A minibinder against dihydroneopterin aldolase

The binder covers a largely helical surface of dihydroneopterin aldolase from Alphaproteobacteria, where leucines and aromatic rings lie among acidic side chains. All structures and outcomes here are computed, and none has experimental confirmation.

Target sequence: MNNYALITDIVEQKLLEARSFVRKLFFRNLEVQVNIGINDDEIGQSQKVLINITIYMATEEAPSRDSIAEVFDYDLVRDSIHYLIRGRHINLQETLVEEIADLCLEFNEIAAVRVSSEKTDVYEDCEGVGCEVVRFSENNLKLES

Starting binder sequence: DEDNDRKIRVLILVLRFNVKKGNEEGAEEAIMELKELAKSPEQKERVKKIVEEYKKELEERNQ

Computed backbone of the complex, before any changes:
Amino acid sequence: MNNYALITDIVEQKLLEARSFVRKLFFRNLEVQVNIGINDDEIGQSQKVLINITIYMATEEAPSRDSIAEVFDYDLVRDSIHYLIRGRHINLQETLVEEIADLCLEFNEIAAVRVSSEKTDVYEDCEGVGCEVVRFSENNLKLES
Amino acid sequence: DEDNDRKIRVLILVLRFNVKKGNEEGAEEAIMELKELAKSPEQKERVKKIVEEYKKELEERNQ
Repeated sequence: MNNYALITDIVEQKLLEARSFVRKLFFRNLEVQVNIGINDDEIGQSQKVLINITIYMATEEAPSRDSIAEVFDYDLVRDSIHYLIRGRHINLQETLVEEIADLCLEFNEIAAVRVSSEKTDVYEDCEGVGCEVVRFSENNLKLES
Repeated sequence: DEDNDRKIRVLILVLRFNVKKGNEEGAEEAIMELKELAKSPEQKERVKKIVEEYKKELEERNQ
């Protein structure tokens, strides 16, 4: 049997408990320059951070036409992230991912989001250090009133 | 145009986010950019309503 069928997305599984359809959009290694960190040599200097986002759509239906008006414009998310980080210093990667998640969930079109950030230049002996959050929209999943 | 409508939608979202976080400086910057971007009567009315809502919320927080 195909063992890859046992590796499933827990968010996807939870959404499928109430639906017959799940659509995901994603950003892989969205590279941003962000003023982040608490060390003295990090203050006033931007760093490359890799952002990964999986967006789980609120809609339960496929588009009925091949039209840009019927699909979510993921440029909105990308642009919102750039506005979020512009002109400020953020102390923790945890703060960054939580704010990106909060901002994503302001879109009514999004039911859940998985967000991670990764610094790639912290240690010589690892590819990166970061954190990840998974958040659900209360309104779109009807999990709470 | 469509590019302006997209930027306005992004900035409204950023404004609401900054208001939720209590970041008045970020909120005021978003308001300034919104006023510069709004060209059509529809866009200007939308921005006016959003700014009024923010000012009302700020007055409720008056210190």

The binder has 63 residues, and every residue named with a higher number is the target's. At the start, the binder's first helix lays V10 against target L76, D79, S80 and Y83, and F17 against L84, E99, D102 and L103. Its second helix adds a salt bridge from E33 to target R86. Each design is made from the best so far, called the reference, and its mutations carry forward only if it becomes the new reference.

Modelling R6S, R9P and K21M places the design below the reference. The mutations remove the binder's salt bridges to target D79 and D102, and put a proline, which tends to break helices, where R9 lay against L76. No reliable pose emerges, so the new contacts are unknown.

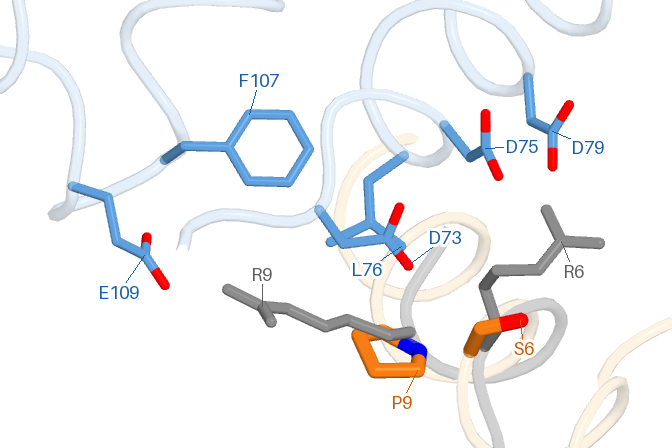
R6S and R9P are laid onto the earlier pose near target L76, D79 and E109, with old side chains gray, new ones orange and target residues blue. Each close-up shows one of several predicted models, with close polar atoms joined by dashes; the description keeps to bonds found in a majority of the models.

Relative to the reference, R6M, V10S and L13I leave the predicted association about the same. That is surprising, since R6 loses its charge and V10 its nonpolar bulk. The placement is uncertain, so this is weak evidence that either is dispensable.

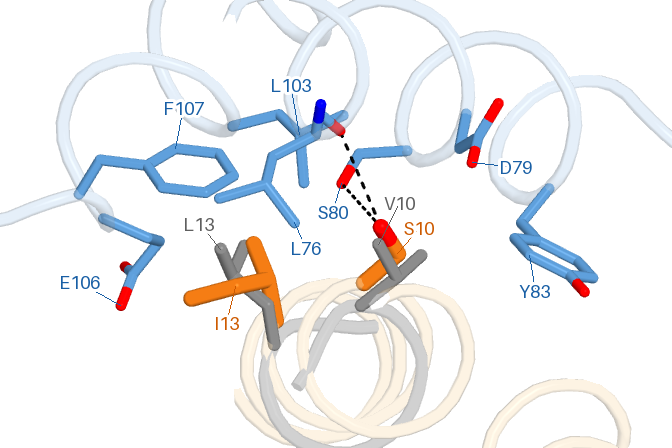
V10S and L13I are shown with target L76, Y83, L103 and F107.

With V10I, F17S and E33Y, the binder is expected to bind less strongly. Serine cannot cover the target leucines as F17 does, and tyrosine has no charge to offer R86. Either could matter, but the model does not settle on a pose.

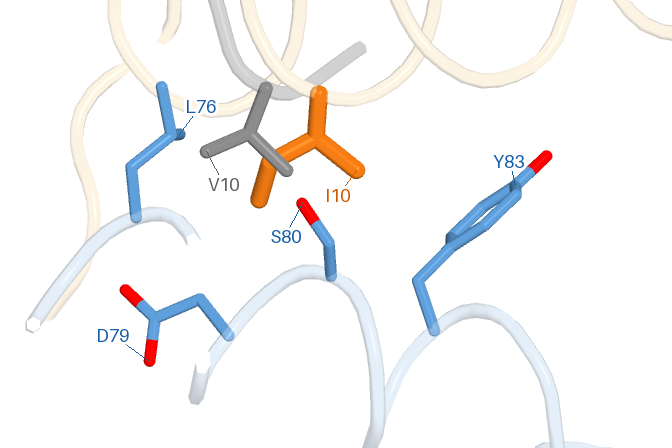
V10I is shown with target L76, D79, S80 and Y83.

R6K, L11A, K21R and M32E yield a binder predicted to be roughly equivalent to the reference. The salt bridges change partners: K6 pairs with target D73 and D75 instead of D79, and R21 with E99 instead of D102. A11 still touches Y83, as E33 now does, while position 32 stays off the target. The acidic surface seems to offer basic side chains several comparable options.

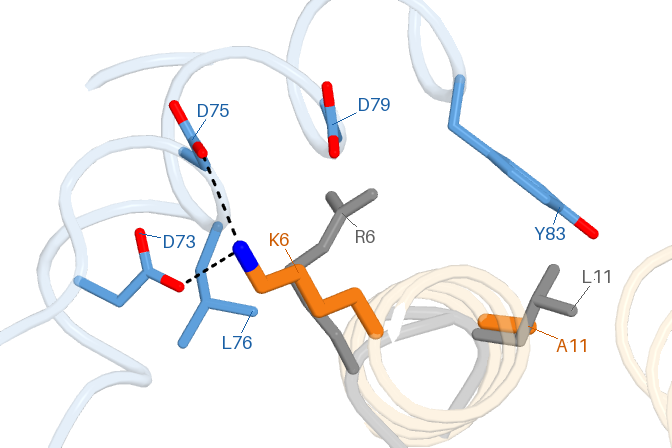
R6K and L11A are shown with target D73, D75, D79 and Y83.

Modelling ranks L13S, F17N, K20Y and E33L below the reference. Small polar residues replace two hydrophobic ones that met target L103, and the salt bridges to E106 and R86 lose their binder partners. Without a dependable pose, these costs remain inferences.

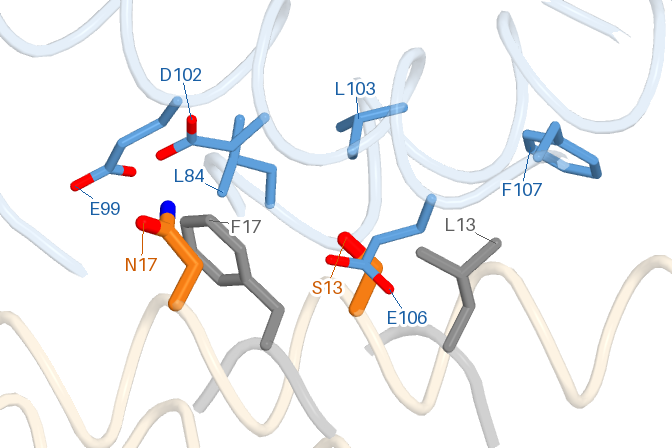
F17N and L13S are shown with target L84, L103 and F107.

R9L, V10K and L13M weaken the computed association. V10 occupied a partly nonpolar site between target L76 and Y83, which may suit a long, charged lysine poorly despite nearby D79. The binder's position is unresolved, so the idea cannot be checked.

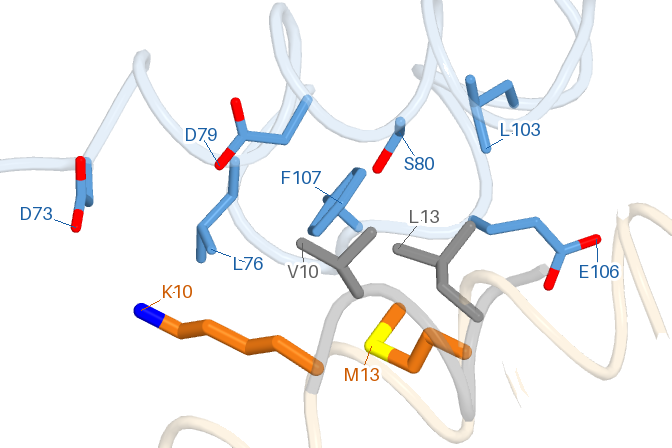
V10K and L13M are shown with target L76, D79, L103 and F107.

Given R9L, L13E, F17Y and E33Q, the binder is predicted to hold the target less strongly. Glutamate at 13 brings negative charge to a spot bordered by target E106, and glutamine at 33 gives up the charge that paired with R86. No trustworthy structure shows which matters.

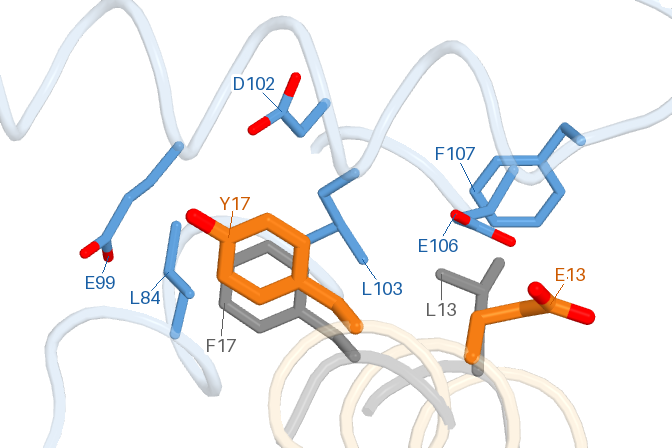
F17Y and L13E are shown with target L84, L103, E106 and F107.

V10I, F17R and E33V make for a looser binder in the prediction. Arginine might complement target E99 and D102, but it is a poor substitute for a ring against L84 and L103. The bridge to R86 is also forfeited, and the pose is again uncertain.

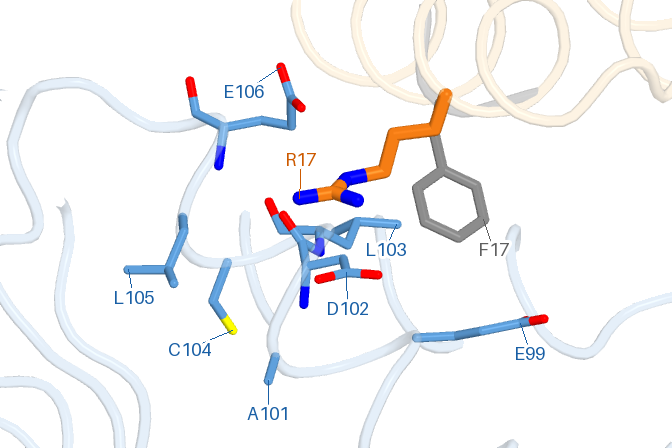
F17R is laid onto the earlier pose beside target E99, D102, L103 and E106.

Modelling puts E2R, L13A and R16T far above the reference, and this design takes its place. L13 lay against target L103, E106 and F107, whereas A13 meets only F107. T16 rests on E106, where R16 had no lasting contact, R2 grazes I68, and R6 gains contact with D75. Smaller residues at 13 and 16 may let the helix seat better, though no mutation is isolated. Size alone is not enough, since the design containing L13S fared worse.

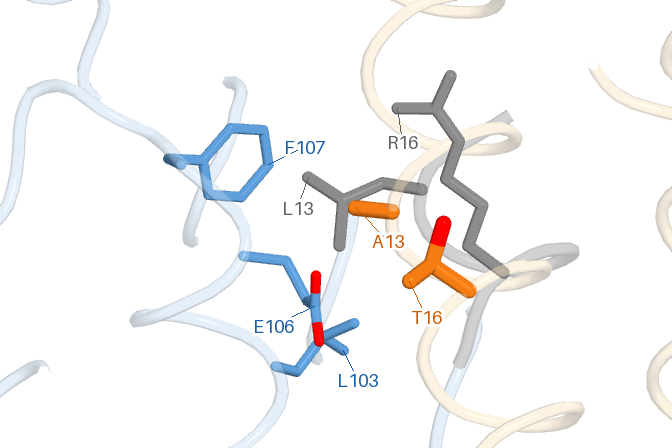
L13A and R16T are shown with target L103, E106 and F107.

D5N, L11V and E33D barely alter the predicted association, and are not kept. Position 5 remains off the target, and V11 touches Y83 as leucine did. D33 keeps the contact with Y83 and the bridge to R86, adding a hydrogen bond to Y83, while E29 also pairs with R86. The extra contacts bring no evident gain.

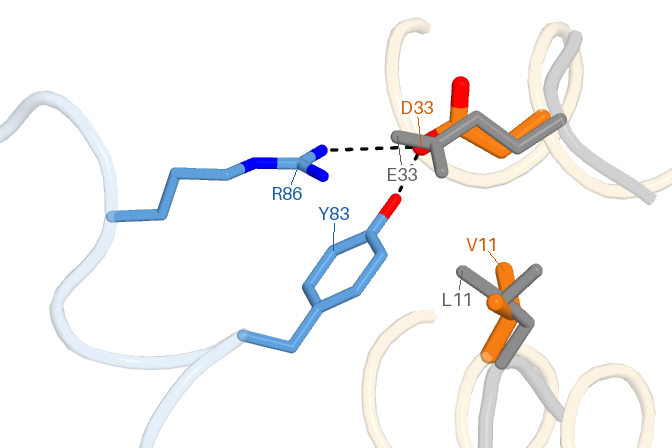
E33D and L11V are shown with target Y83 and R86.

With K7M, V14Y and I50A, the binder is expected to bind more strongly, and it becomes the reference. K7 had no stable partner, but M7 lies against target D79 and Y83. Y14 offers Y83 a broad ring in place of a small valine, so better coverage of that tyrosine is a plausible cause. R9 also gains F107 and E29 bridges to R86, while position 50, in the third helix, stays clear of the target.

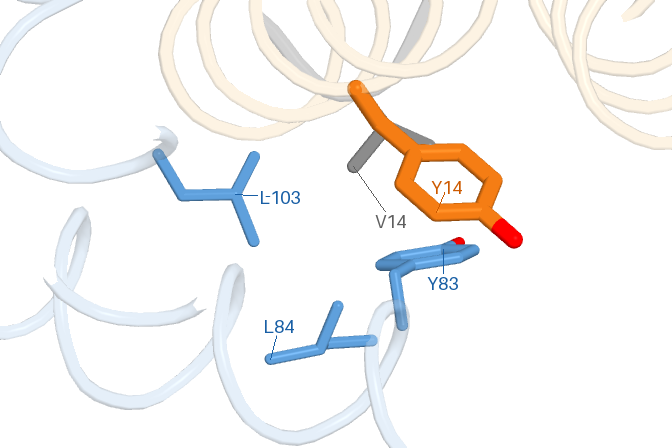
V14Y is shown with target Y83, L84 and L103.

M7I, R9N and V10N yield a far looser predicted binder, in a different pose. I7 only brushes target A69, and N9 loses the arginine's contacts with L76 and F107 and its salt bridge to E109. N10 leaves the valine's site for F72 and F107, with a hydrogen bond to E109. These positions together appear to hold the helix in place.

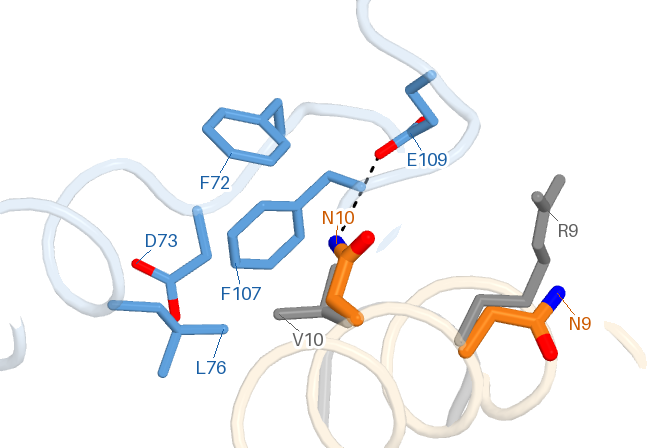
V10N and R9N are shown near target F72, F107 and E109, with the old binder laid onto the new pose.

The calculation places M7R, F17Y and K21F below the reference. Y17 keeps the phenylalanine's neighbours and adds a hydrogen bond to target E99. However, R7 loses the methionine's contacts, F21 touches D102 without the lysine's salt bridge, and E29 lets go of R86. Those losses probably outweigh any gain.

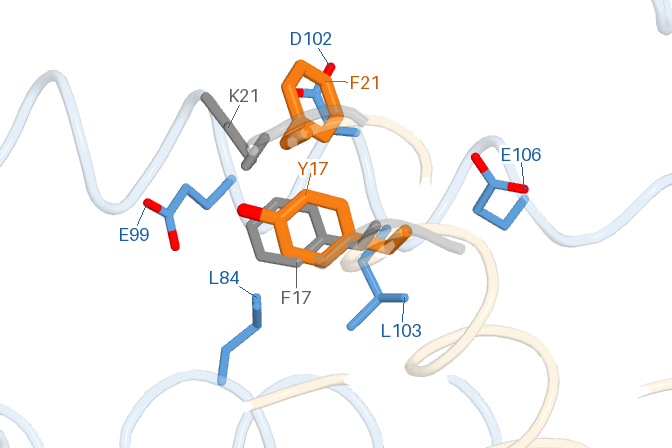
F17Y and K21F are shown with target L84, E99, D102 and L103.

Y14R, E29K and E33T greatly weaken the modelled association, leaving no credible pose. Both acids that paired with target R86 are gone, along with the ring and the hydrogen bond that met Y83. Two new positive charges near R86 may add repulsion.

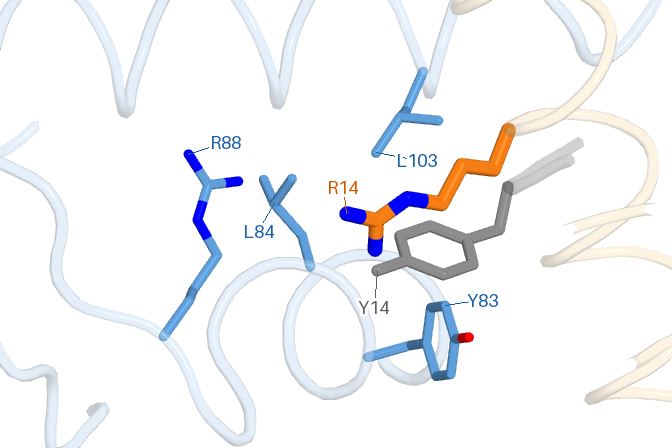
Y14R is shown with target Y83, L84, R88 and L103.

Carrying M7G, R9N, L11V and K21Y, the binder is predicted to bind far less strongly. It cannot be placed with certainty, but glycine removes the side chain that met target D79 and Y83, and the bridges to E109 and D102 lose their basic partners. L11V is a less likely cause, having appeared in a level design.

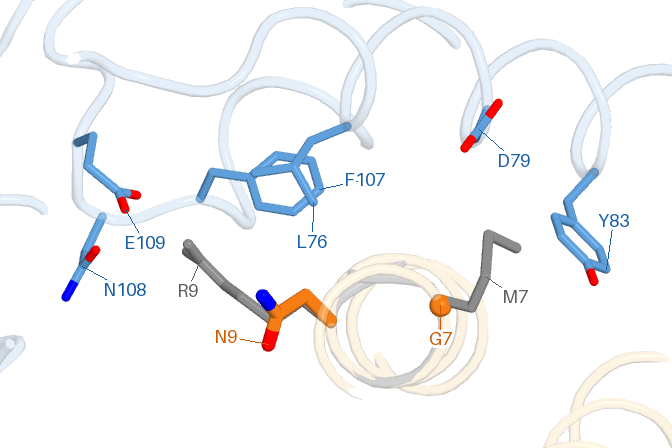
R9N and M7G are laid onto the earlier pose near target L76, D79, Y83 and E109.

R9N, T16G, F17I and E29M give a much looser binder in the model. N9 only skims target L76 and F107, and G16 hardly reaches E106. I17 keeps D102 and L103 and picks up E106, but loses L84 and E99. M29 cannot pair with R86, and V10 slips off L76. New contacts from R6 to D75 and D79 apparently do not compensate.

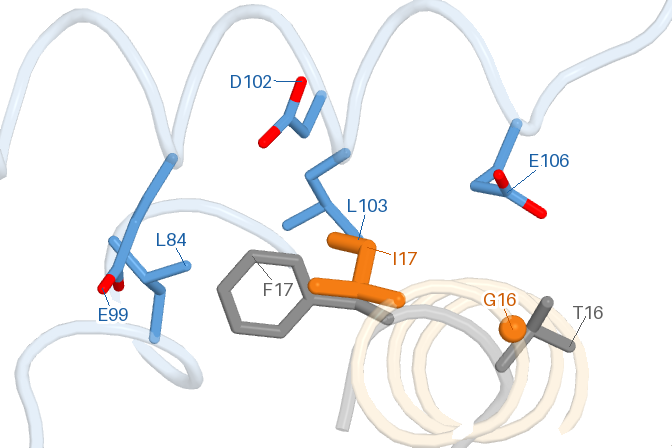
F17I and T16G are shown with target L84, E99, L103 and E106.

Modelling sets M7F, V10A, K21F and E29Q far below the reference. F7 keeps target D79 but loses Y83, and the smaller A10 no longer reaches L76. Neither F21 nor Q29 can form a salt bridge. Although Y14 gains L84, F17 loses L103 and E33 its hydrogen bond to Y83, suggesting a poorer fit overall.

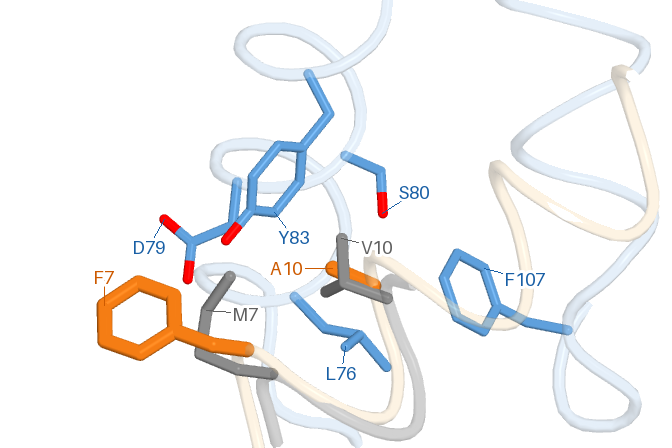
V10A and M7F are shown with target L76, D79, S80 and Y83.

L11V, K21R, E33D and E59A strengthen the predicted association, making this the reference. R21 bridges to both target E99 and D102, where lysine bridged only to D102. D33 keeps the glutamate's bonds and also rests against Y83, V11 stays on Y83, and position 59 remains off the target. Y14 gains L84 and K20 gains E106, while M7 loses Y83, R9 loses F107 and V10 loses L76. The first three mutations all appeared in level designs, so any benefit may depend on their context.

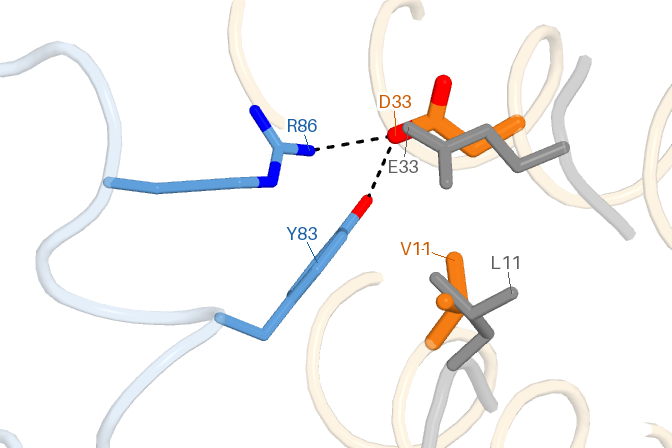
E33D and L11V are shown with target Y83 and R86.

With V11M, T16R and E29F, the binder is expected to bind less strongly. M11 and R16 keep their predecessors' partners, target Y83 and E106, but F29 gives up the bridge to R86. V10 regains L76, yet V10 and D33 lose packing against Y83, and M7 leaves D79. The bulkier side chains may be unsettling the fit.

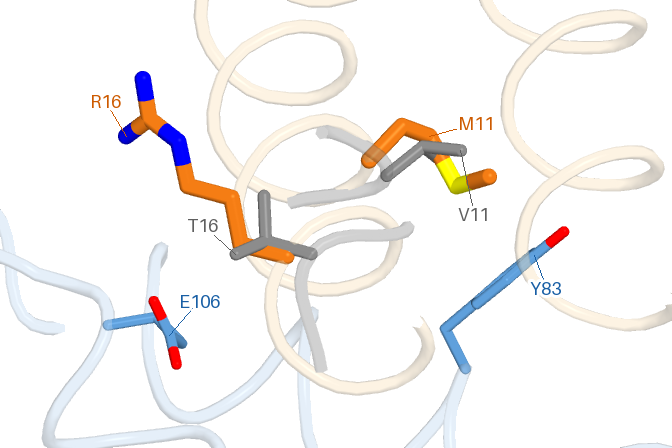
V11M and T16R are shown with target Y83 and E106.

The best design therefore carries E2R, K7M, L11V, L13A, V14Y, R16T, K21R, E33D, I50A and E59A. Its predicted binding is far better than the starting binder's, and its interface is modelled with confidence.

Final binder sequence: DRDNDRMIRVVIAYLTFNVKRGNEEGAEEAIMDLKELAKSPEQKERVKKAVEEYKKELAERNQ

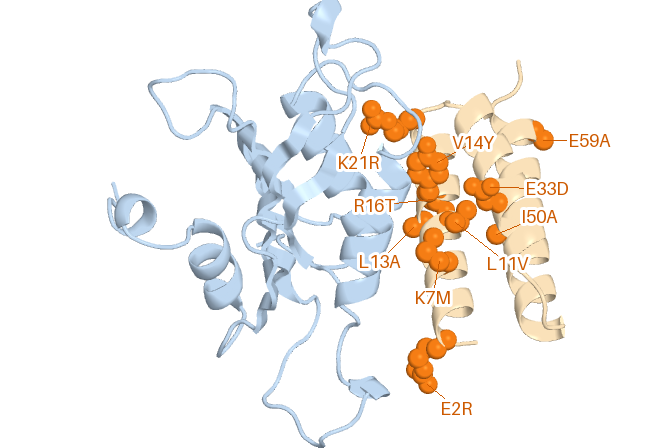
The final complex shows the target in pale blue and the binder in pale orange, with side chains that differ from the start as orange spheres.

The predictions favor a helix with a hydrophobic centre and charged flanks, although every preference is inferred from mutations made in groups. Binder V10, V11 and Y14 cover target Y83, M7 lies on D79, and the ring of F17 spans L84 and L103. Compact A13 and T16 suit the stretch facing F107 and E106. Basic residues at 6, 9, 20 and 21 meet the target's acids: R6 pairs with D73 and D79, R9 with E109, K20 with E106, and R21 with E99 and D102. The second helix needs the opposite charge, with E29 and D33 both meeting R86.

The predictions argue against uncharged residues at 9 or 21, removing the acid at 29 or 33, and giving up the aromatic ring at 14 or 17. Every design with one of those changes ranks below its reference.